User: What is the target?

Model: It is an ArsR/SmtB family transcription factor from Devosiaceae, possibly a single domain of that protein.

User: Here are the sequences.

Target: MTTPSESKGDSNEQSLNDFAILFAALSDPVRLEIIARLAQEGELTVGDLSEPFAITAPAISRHLKVLETVGLIERRVDRQWRICSLHRAPLMKACTFMDKIARDTP

Starting 91-residue minibinder: SLESIMDSALDKLASMDIDGFLAVLAKAIKKLKKQAEKEKDPENKKKAELLIEGLESMHKALEKLREYLKRNGRRRRRRRRRRRRRRRRRQ

This is the structural model for those sequences.
């Protein structure tokens, strides 16, 4: 059948997979609202993030875990509070990669 | 650039300007589609199309968020007023 060929651009294939996972994490309206609120407020507790959705703490924690796995949020503990903040770097990396693909000079 | 466009999109998201973010995403998708049409290397064209698909999925999710916020806008404003009243409570 088809001969197995050496995958050229393995690092490019890996980068595309990383970006696909990133975009999948952002392809949920709850997760998009979480990102919007963190961008607006800077830092929010897990309790703060749960309130507008009227969902349980375990459900919101699952959404936060997805965002944390792709690096879009950071979590820290300050005494009794679980504090979330936005980390923009993964999204900016994806945009830089897409700009290289676009390569049109103005 | 897409980086510049997306940086502007994050500012619109921070101000809760969902319609503005949708417009910026549509612009980014259109730009990538034009580049994919010009791309002669089939592998690069395929890569561009996968990125476009990802951005289109995000655009759809953002549309769903917009609809959710329109339907639930009154409940959210009521909850924010309660938080402001808590700040004014006696010590």
């Amino acid at each position: 059948m088809t001969t197995p060929s050496e995958s050229k651009g393995d690092s490019n294939e890996q980068s595309l997979n990383d970006f696909a996972i990133l975009f999948a994490a952002l392809s949920d309206p709850v997760r998009l609202e979480i990102i919007a609120r963190l961008a607006q407020e800077g830092e929010l507790t897990v309790g703060d993030l749960s309130e507008p959705f009227a969902i349980t703490a375990p459900a919101i924690s699952r959404h936060l875990k997805v965002l944390e796995t792709v690096g879009l949020i950071e979590r820290r503990v300050d005494r009794q509070w679980r504090i979330c903040s936005l980390h923009r770097a993964p999204l900016m990396k994806a945009c830089t990669f897409m700009d290289k693909i676009a390569r049109d000079t103005p | 650039s897409l980086e510049s466009i997306m940086d502007s999109a994050l500012d619109k998201l921070a101000s809760m300007d969902i319609d503005g973010f949708l417009a910026v995403l549509a612009k980014a998708i259109k730009k990538l589609k034009k580049q994919a049409e010009k791309e002669k290397d089939p592998e690069n064209k395929k890569k561009a199309e996968l990125l476009i698909e990802g951005l289109e999925s995000m655009h759809k999710a953002l549309e769903k968020l917009r609809e959710y916020l329109k339907r639930n806008g009154r409940r959210r404003r009521r909850r924010r007023r309660r938080r402001r009243r808590r700040r004014r409570r006696r010590q």

Where does the binder sit?

Model: It covers a largely helical site. The target offers nonpolar side chains such as L16, F19, F23, L32, L91 and M98, alongside charged ones such as E33, R88 and D99. Every structure and binding effect discussed here is a computational prediction, not something measured in a laboratory.

User: Taking the start as the reference, to be replaced by any mutant that beats it, what does A14->K do in the binder's first helix?

Model: This mutant is a poorer predicted binder. A14 rests against the target's A39, whereas with lysine the complex has no reliable placement. A long, charged side chain probably fits badly where two methyl groups meet.

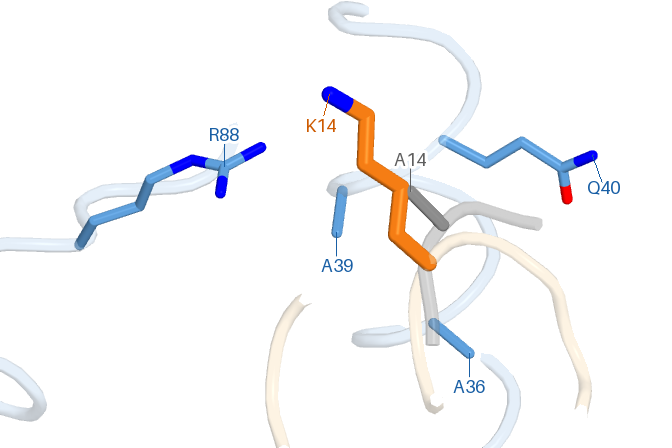
A14->K near the target's A36, A39, Q40 and R88, with the old side chain gray, the new one orange and target residues blue. Throughout, dashed lines are the polar contacts of just the one model drawn; the description keeps to bonds found in a majority of the models.

User: And its neighbor, L13->Q?

Model: It scores below the reference. L13 covers the target's A36, and the glutamine mutant cannot be positioned with confidence. The two side chains are similar in size, but an amide needs hydrogen-bond partners that an alanine side chain cannot supply, which may explain the loss.

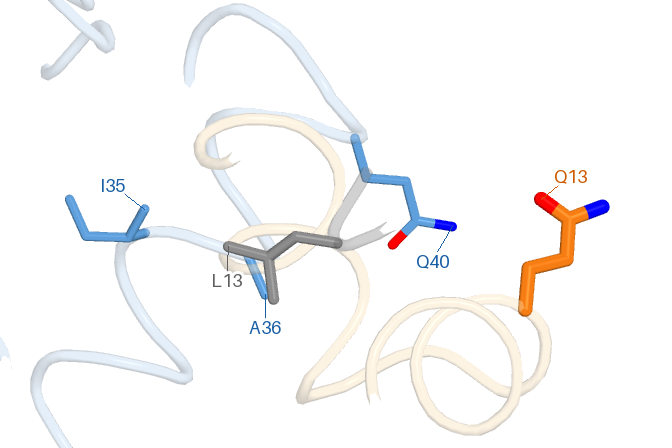
L13->Q overlaid on the reference pose, beside the target's I35, A36 and Q40.

User: What about M58->R, L62->Q and R79->M together, all in the third helix?

Model: The combination is computed to be strongly unfavorable. M58 lies against the target's F23 and L26, with a backbone hydrogen bond to S27, and L62 meets the target's L32. R79 has no lasting contact. No dependable pose remains. Putting a charge and an amide on that greasy surface is the likely cost, though no single mutation can be blamed.

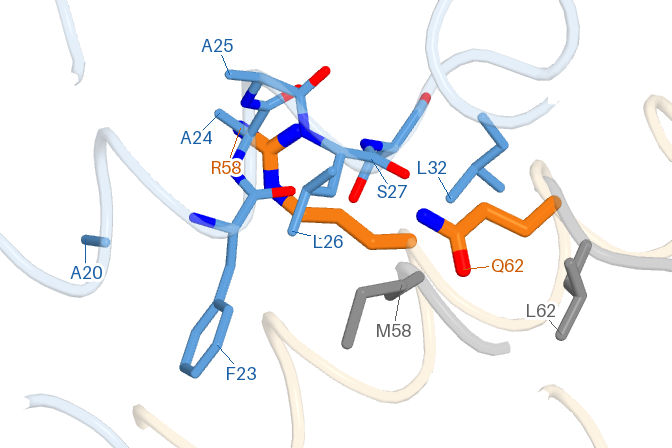
M58->R and L62->Q overlaid on the reference pose, with the target's A20, F23, L26, S27 and L32 among the residues drawn.

User: Suppose L62->Q comes with L13->I and K47->R instead.

Model: That gives a poorer predicted binder. In the reference, L13 touches the target's A36, third-helix K47 its L16, and L62 its L32. The mutant's placement is uncertain. Isoleucine branches closer to the backbone, arginine has a broader charged tip, and glutamine is polar, so any of them could disturb the packing.

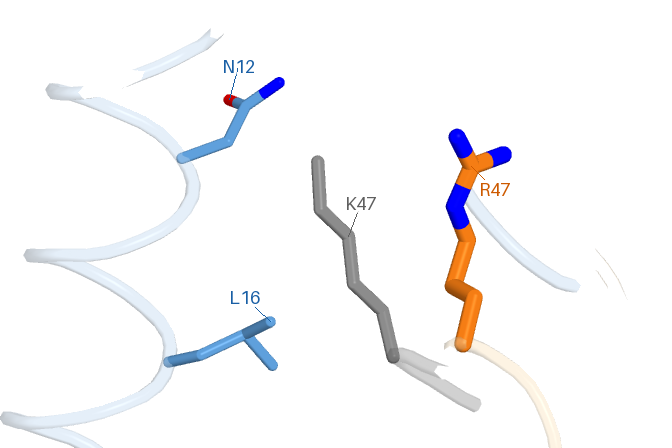
K47->R overlaid on the reference pose, near the target's N12 and L16.

User: How does D11->E in the first helix fare with A61->Y and Y68->F in the third?

Model: The mutant scores below the reference. A61 sits against the target's loop at S27 and D28. D11 only grazes the target's R88, and Y68 brushes its E33, P52 and F53. No new contacts can be assigned reliably. A tyrosine ring may crowd the loop, but that is an inference from a combined change.

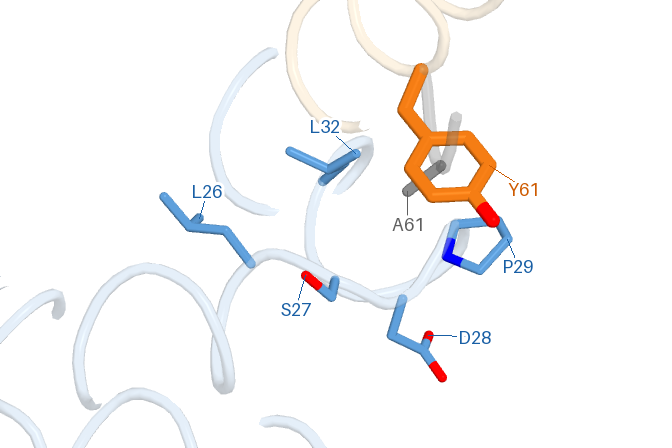
A61->Y beside the target's L26, S27, D28, P29 and L32.

User: What about R79->N, in the binder's arginine-rich tail?

Model: It scores level with the reference. Neither side chain holds a contact with the target, so this positive charge appears dispensable.

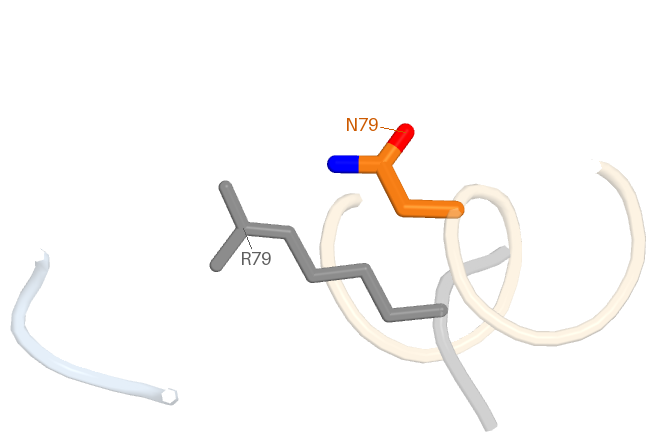
R79->N, with the old binder overlaid on the new pose and no target residue close enough to show.

User: And S57->H, in the third helix?

Model: That mutation is computed to be unfavorable. S57 only skims the target's S27, yet histidine leaves the binding position unresolved. The ring may be too bulky beside the loop, although so faint a contact explains little.

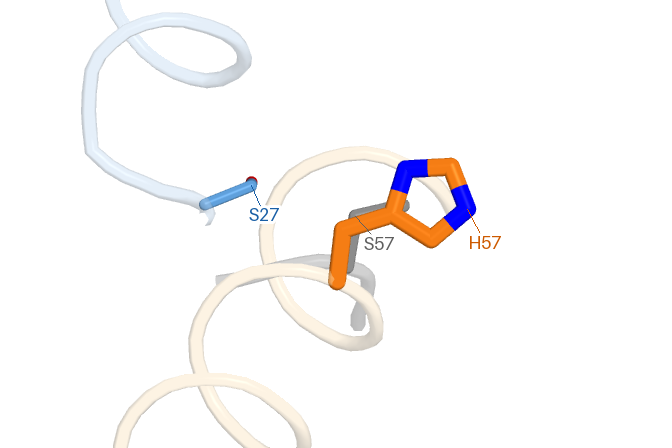
S57->H next to the target's S27.

User: Further along that helix, what does L69->I do?

Model: Predicted binding is about the same. Leucine is just within reach of the target's E33, and isoleucine makes no persistent contact. A marginal touch between a hydrocarbon and an acid probably offers little to lose.

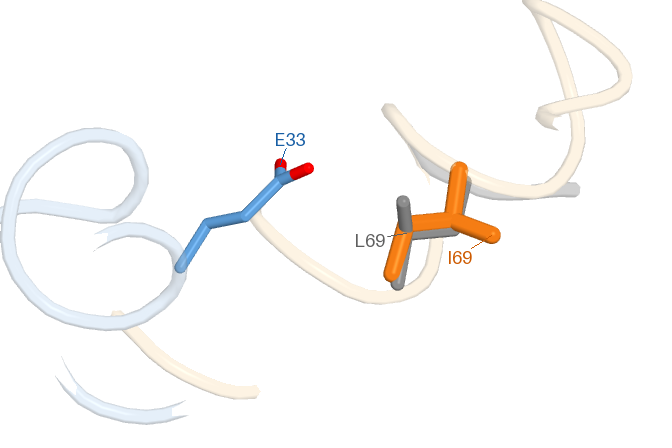
L69->I near the target's E33.

User: What happens with K47->L?

Model: This mutant is a better predicted binder and becomes the reference. Lysine lies against the target's L16, while leucine keeps that contact and also reaches its N12 and F97. An uncharged, branched side chain plausibly suits this mostly nonpolar patch.

Other contacts rearrange too. The binder's M6 gains the target's M92, and its N44 gains I101. Meanwhile the binder's L51 loses the target's L16 and F97, and its E3 loses C95.

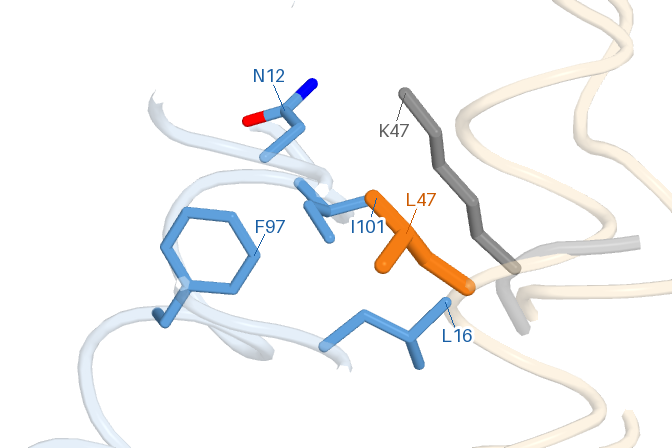
K47->L among the target's N12, L16, F97 and I101.

User: With L47 in place, what about R80->Q in the tail?

Model: It scores much like the reference. Neither arginine nor glutamine engages the target consistently, so removing the charge takes away no identifiable interaction.

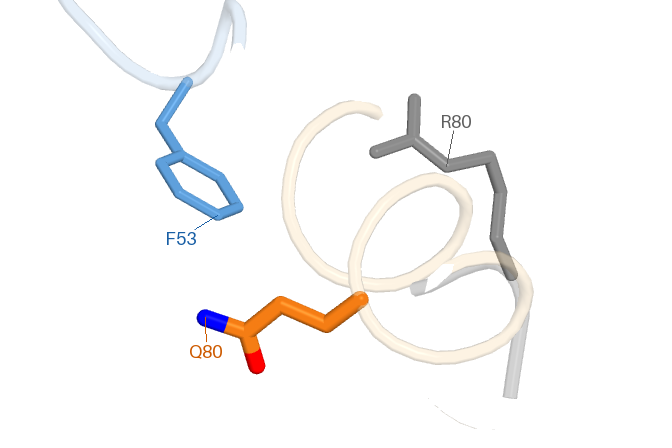
R80->Q near the target's F53, with the old binder overlaid on the new pose.

User: How about D7->I in the N-terminal loop, plus L51->Q and A61->R in the third helix?

Model: The result is a far poorer predicted binder. In the reference, D7 forms a salt bridge with the target's R88, L51 nestles against its F23 and M98, and A61 adjoins its S27 and D28. The mutant has no trustworthy pose. It removes a charge pair, makes a hydrophobic contact polar and adds bulk at the loop, and these effects cannot be separated. Both large replacements for A61 occur in losing combinations, which hints at limited room without proving it.

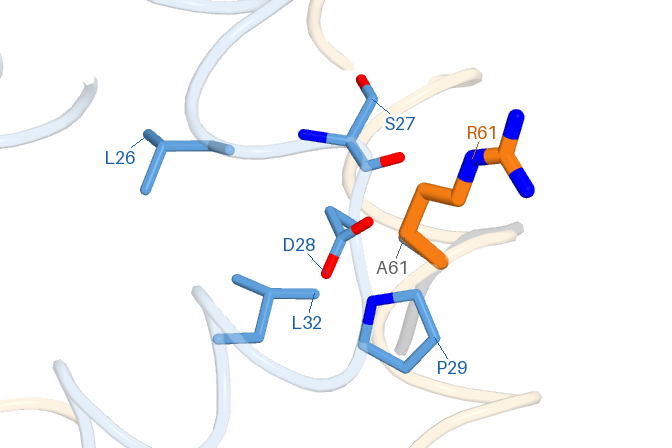
A61->R overlaid on the reference pose, beside the target's L26, S27, D28, P29 and L32.

User: What does reversing a tail charge with R74->E do?

Model: The computed effect is roughly neutral. R74 donates a hydrogen bond to the backbone of the target's P52, and glutamate finds no regular partner. However, the binder's R76 and R83 gain salt bridges to the target's E33 and E51, respectively, and the binder's L51 trades the target's F23 for L16. Neighboring arginines may make up for the lost bond.

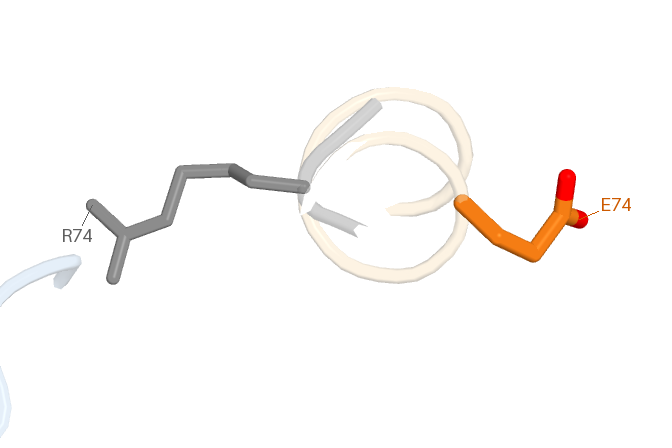
R74->E, with the old binder overlaid on the new pose and no target residue in range.

User: And R75->Y beside it?

Model: That scores on a par with the reference. Arginine has no stable contact here, and the aromatic ring finds none either.

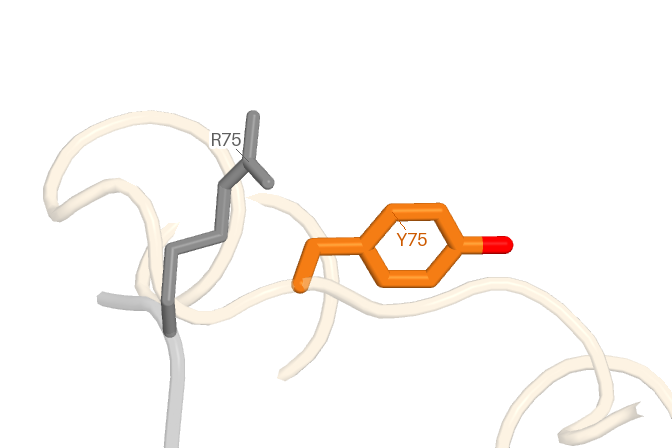
R75->Y, with the old binder overlaid on the new pose and no target residue near enough to draw.

User: What about L10->I and D11->E in the first helix, with L55->A in the third?

Model: Together they are computed to be unfavorable. L10 fits against the target's R88, L91 and M92, D11 now forms a salt bridge with that R88, and L55 meets the target's F23. The mutant cannot be placed confidently. Alanine could leave a gap over the ring, while the other mutations keep their chemistry but change shape or reach. D11->E appears in an earlier losing combination too, but never alone, so the cause stays open.

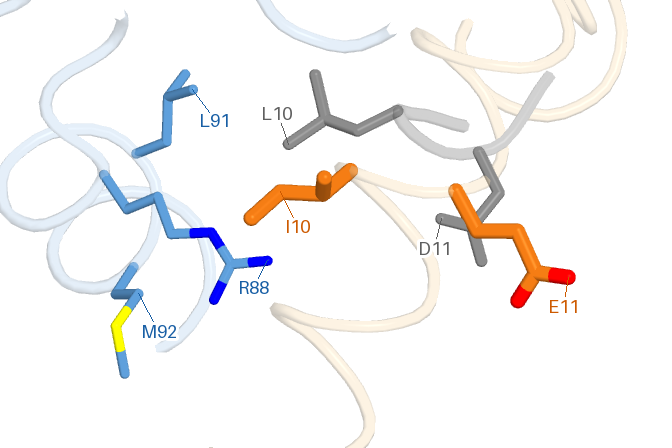
L10->I and D11->E by the target's R88, L91 and M92.

User: How does L50->K fare in the third helix?

Model: It is neither a better nor a poorer predicted binder. L50 leans on the target's L16, which lysine only brushes. The binder's L51 regains the target's L16 and F97, and its L55 regains M98, while its N44 loses I101. Nearby leucines seem able to compensate, and lysine's charge can perhaps reach water.

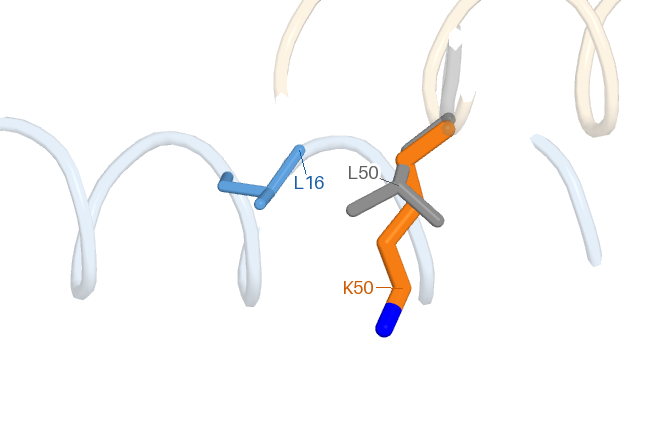
L50->K beside the target's L16.

User: And L22->M, in the second helix?

Model: Predicted binding hardly changes. Both side chains are hydrophobic, and neither keeps in touch with the target. The binder's N44 again loses the target's I101, with no evident cost.

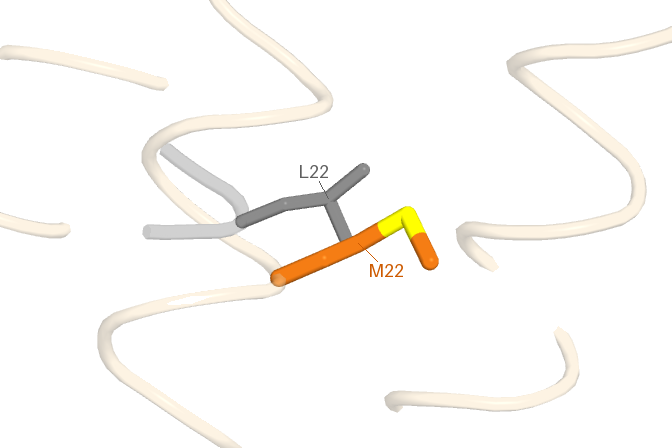
L22->M, with no target residue close enough to appear.

User: What about E3->H, M6->P and S8->N, all in the N-terminal loop?

Model: This mutant scores far above the reference and replaces it. Before, E3 hydrogen-bonds to the target's T96 and, through its backbone, to D99, but also holds its negative charge close to that aspartate. M6 lies on the target's L91, M92 and C95, and S8 has no regular partner. Afterward, H3 has no lasting contact, P6 grazes the target's R103, and N8 grazes its D99.

The pose shifts. The binder's A9 and L10 settle onto the target's C95, and A9 makes a backbone hydrogen bond to D99. The binder's L2 gives up its own bond to D99 and its contact with the target's M98, and the salt bridge from the binder's D7 to R88 disappears.

Since the new side chains touch so little, the benefit is probably indirect. Histidine may relieve charge repulsion, and proline may redirect the loop, but neither is tested alone.

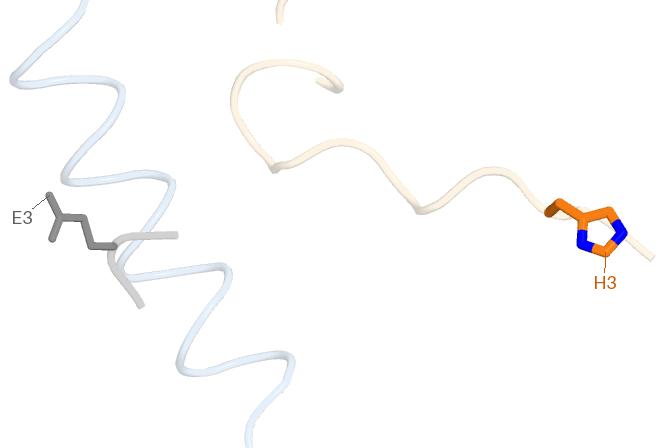
E3->H, with the old binder overlaid on the new pose and no target residue within drawing range.

User: On that reference, what do V24->L in the second helix and Y68->F and L69->Y in the third do?

Model: They score about even with it and are not kept. V24 touches the target's M98, and leucine extends to its A102 as well. F68 rests on the target's F53, which tyrosine only skims along with P52. Y69 lies against the target's E33 and hydrogen-bonds to it, where leucine scarcely reaches.

Elsewhere, the binder's M16 and A28 gain the target's A36 and A102, respectively, but its L10 loses M92 and its L65 loses L32. Those hydrophobic losses may offset the gains.

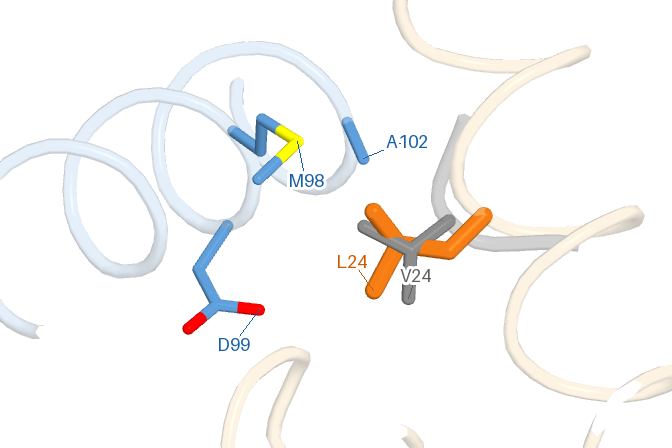
V24->L near the target's M98, D99 and A102.

User: Which design is best overall?

Model: The one carrying K47->L, E3->H, M6->P and S8->N. It is a far better predicted binder than the start, and its interface is modelled with confidence.

Final sequence: SLHSIPDNALDKLASMDIDGFLAVLAKAIKKLKKQAEKEKDPENKKLAELLIEGLESMHKALEKLREYLKRNGRRRRRRRRRRRRRRRRRQ

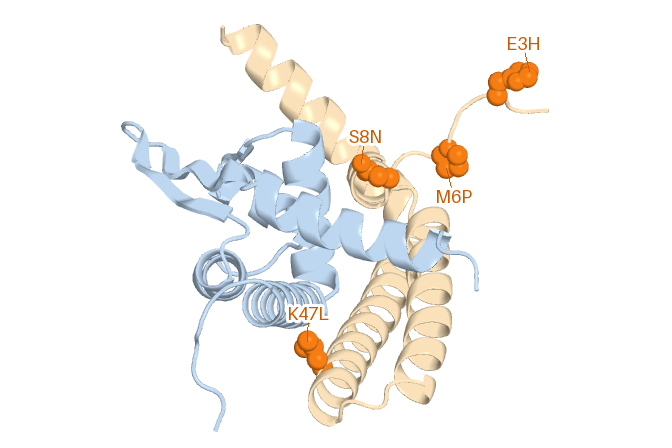
The whole final complex, with the target pale blue, the binder pale orange and side chains that differ from the start as orange spheres.

User: So what does this target want from a binder?

Model: The predictions favor a hydrophobic third-helix face. The binder's L47, L51, L55, M58, L62 and L65 cover the target's surface from L16 and F23 to L32 and M98, with leucine preferred to lysine at 47. The second helix adds F21 and V24 against the target's M98, and A28 and L32 against its I101.

In the first helix, they favor nonpolar A9 and L10 by the target's C95, L13 over its A36, and small A14 against its A39. The best N-terminal arrangement has no acid at binder position 3 and lets the backbone of A9 bond to the target's D99.

They disfavor glutamine at binder position 13, lysine at 14 and histidine at 57. Polar replacements at 51, 58 and 62, shrinking 55 and enlarging 61 also look risky, though that evidence comes only from combinations. The tested changes at 22, 50, 69 and the tail arginines are tolerated, but bring no predicted gain.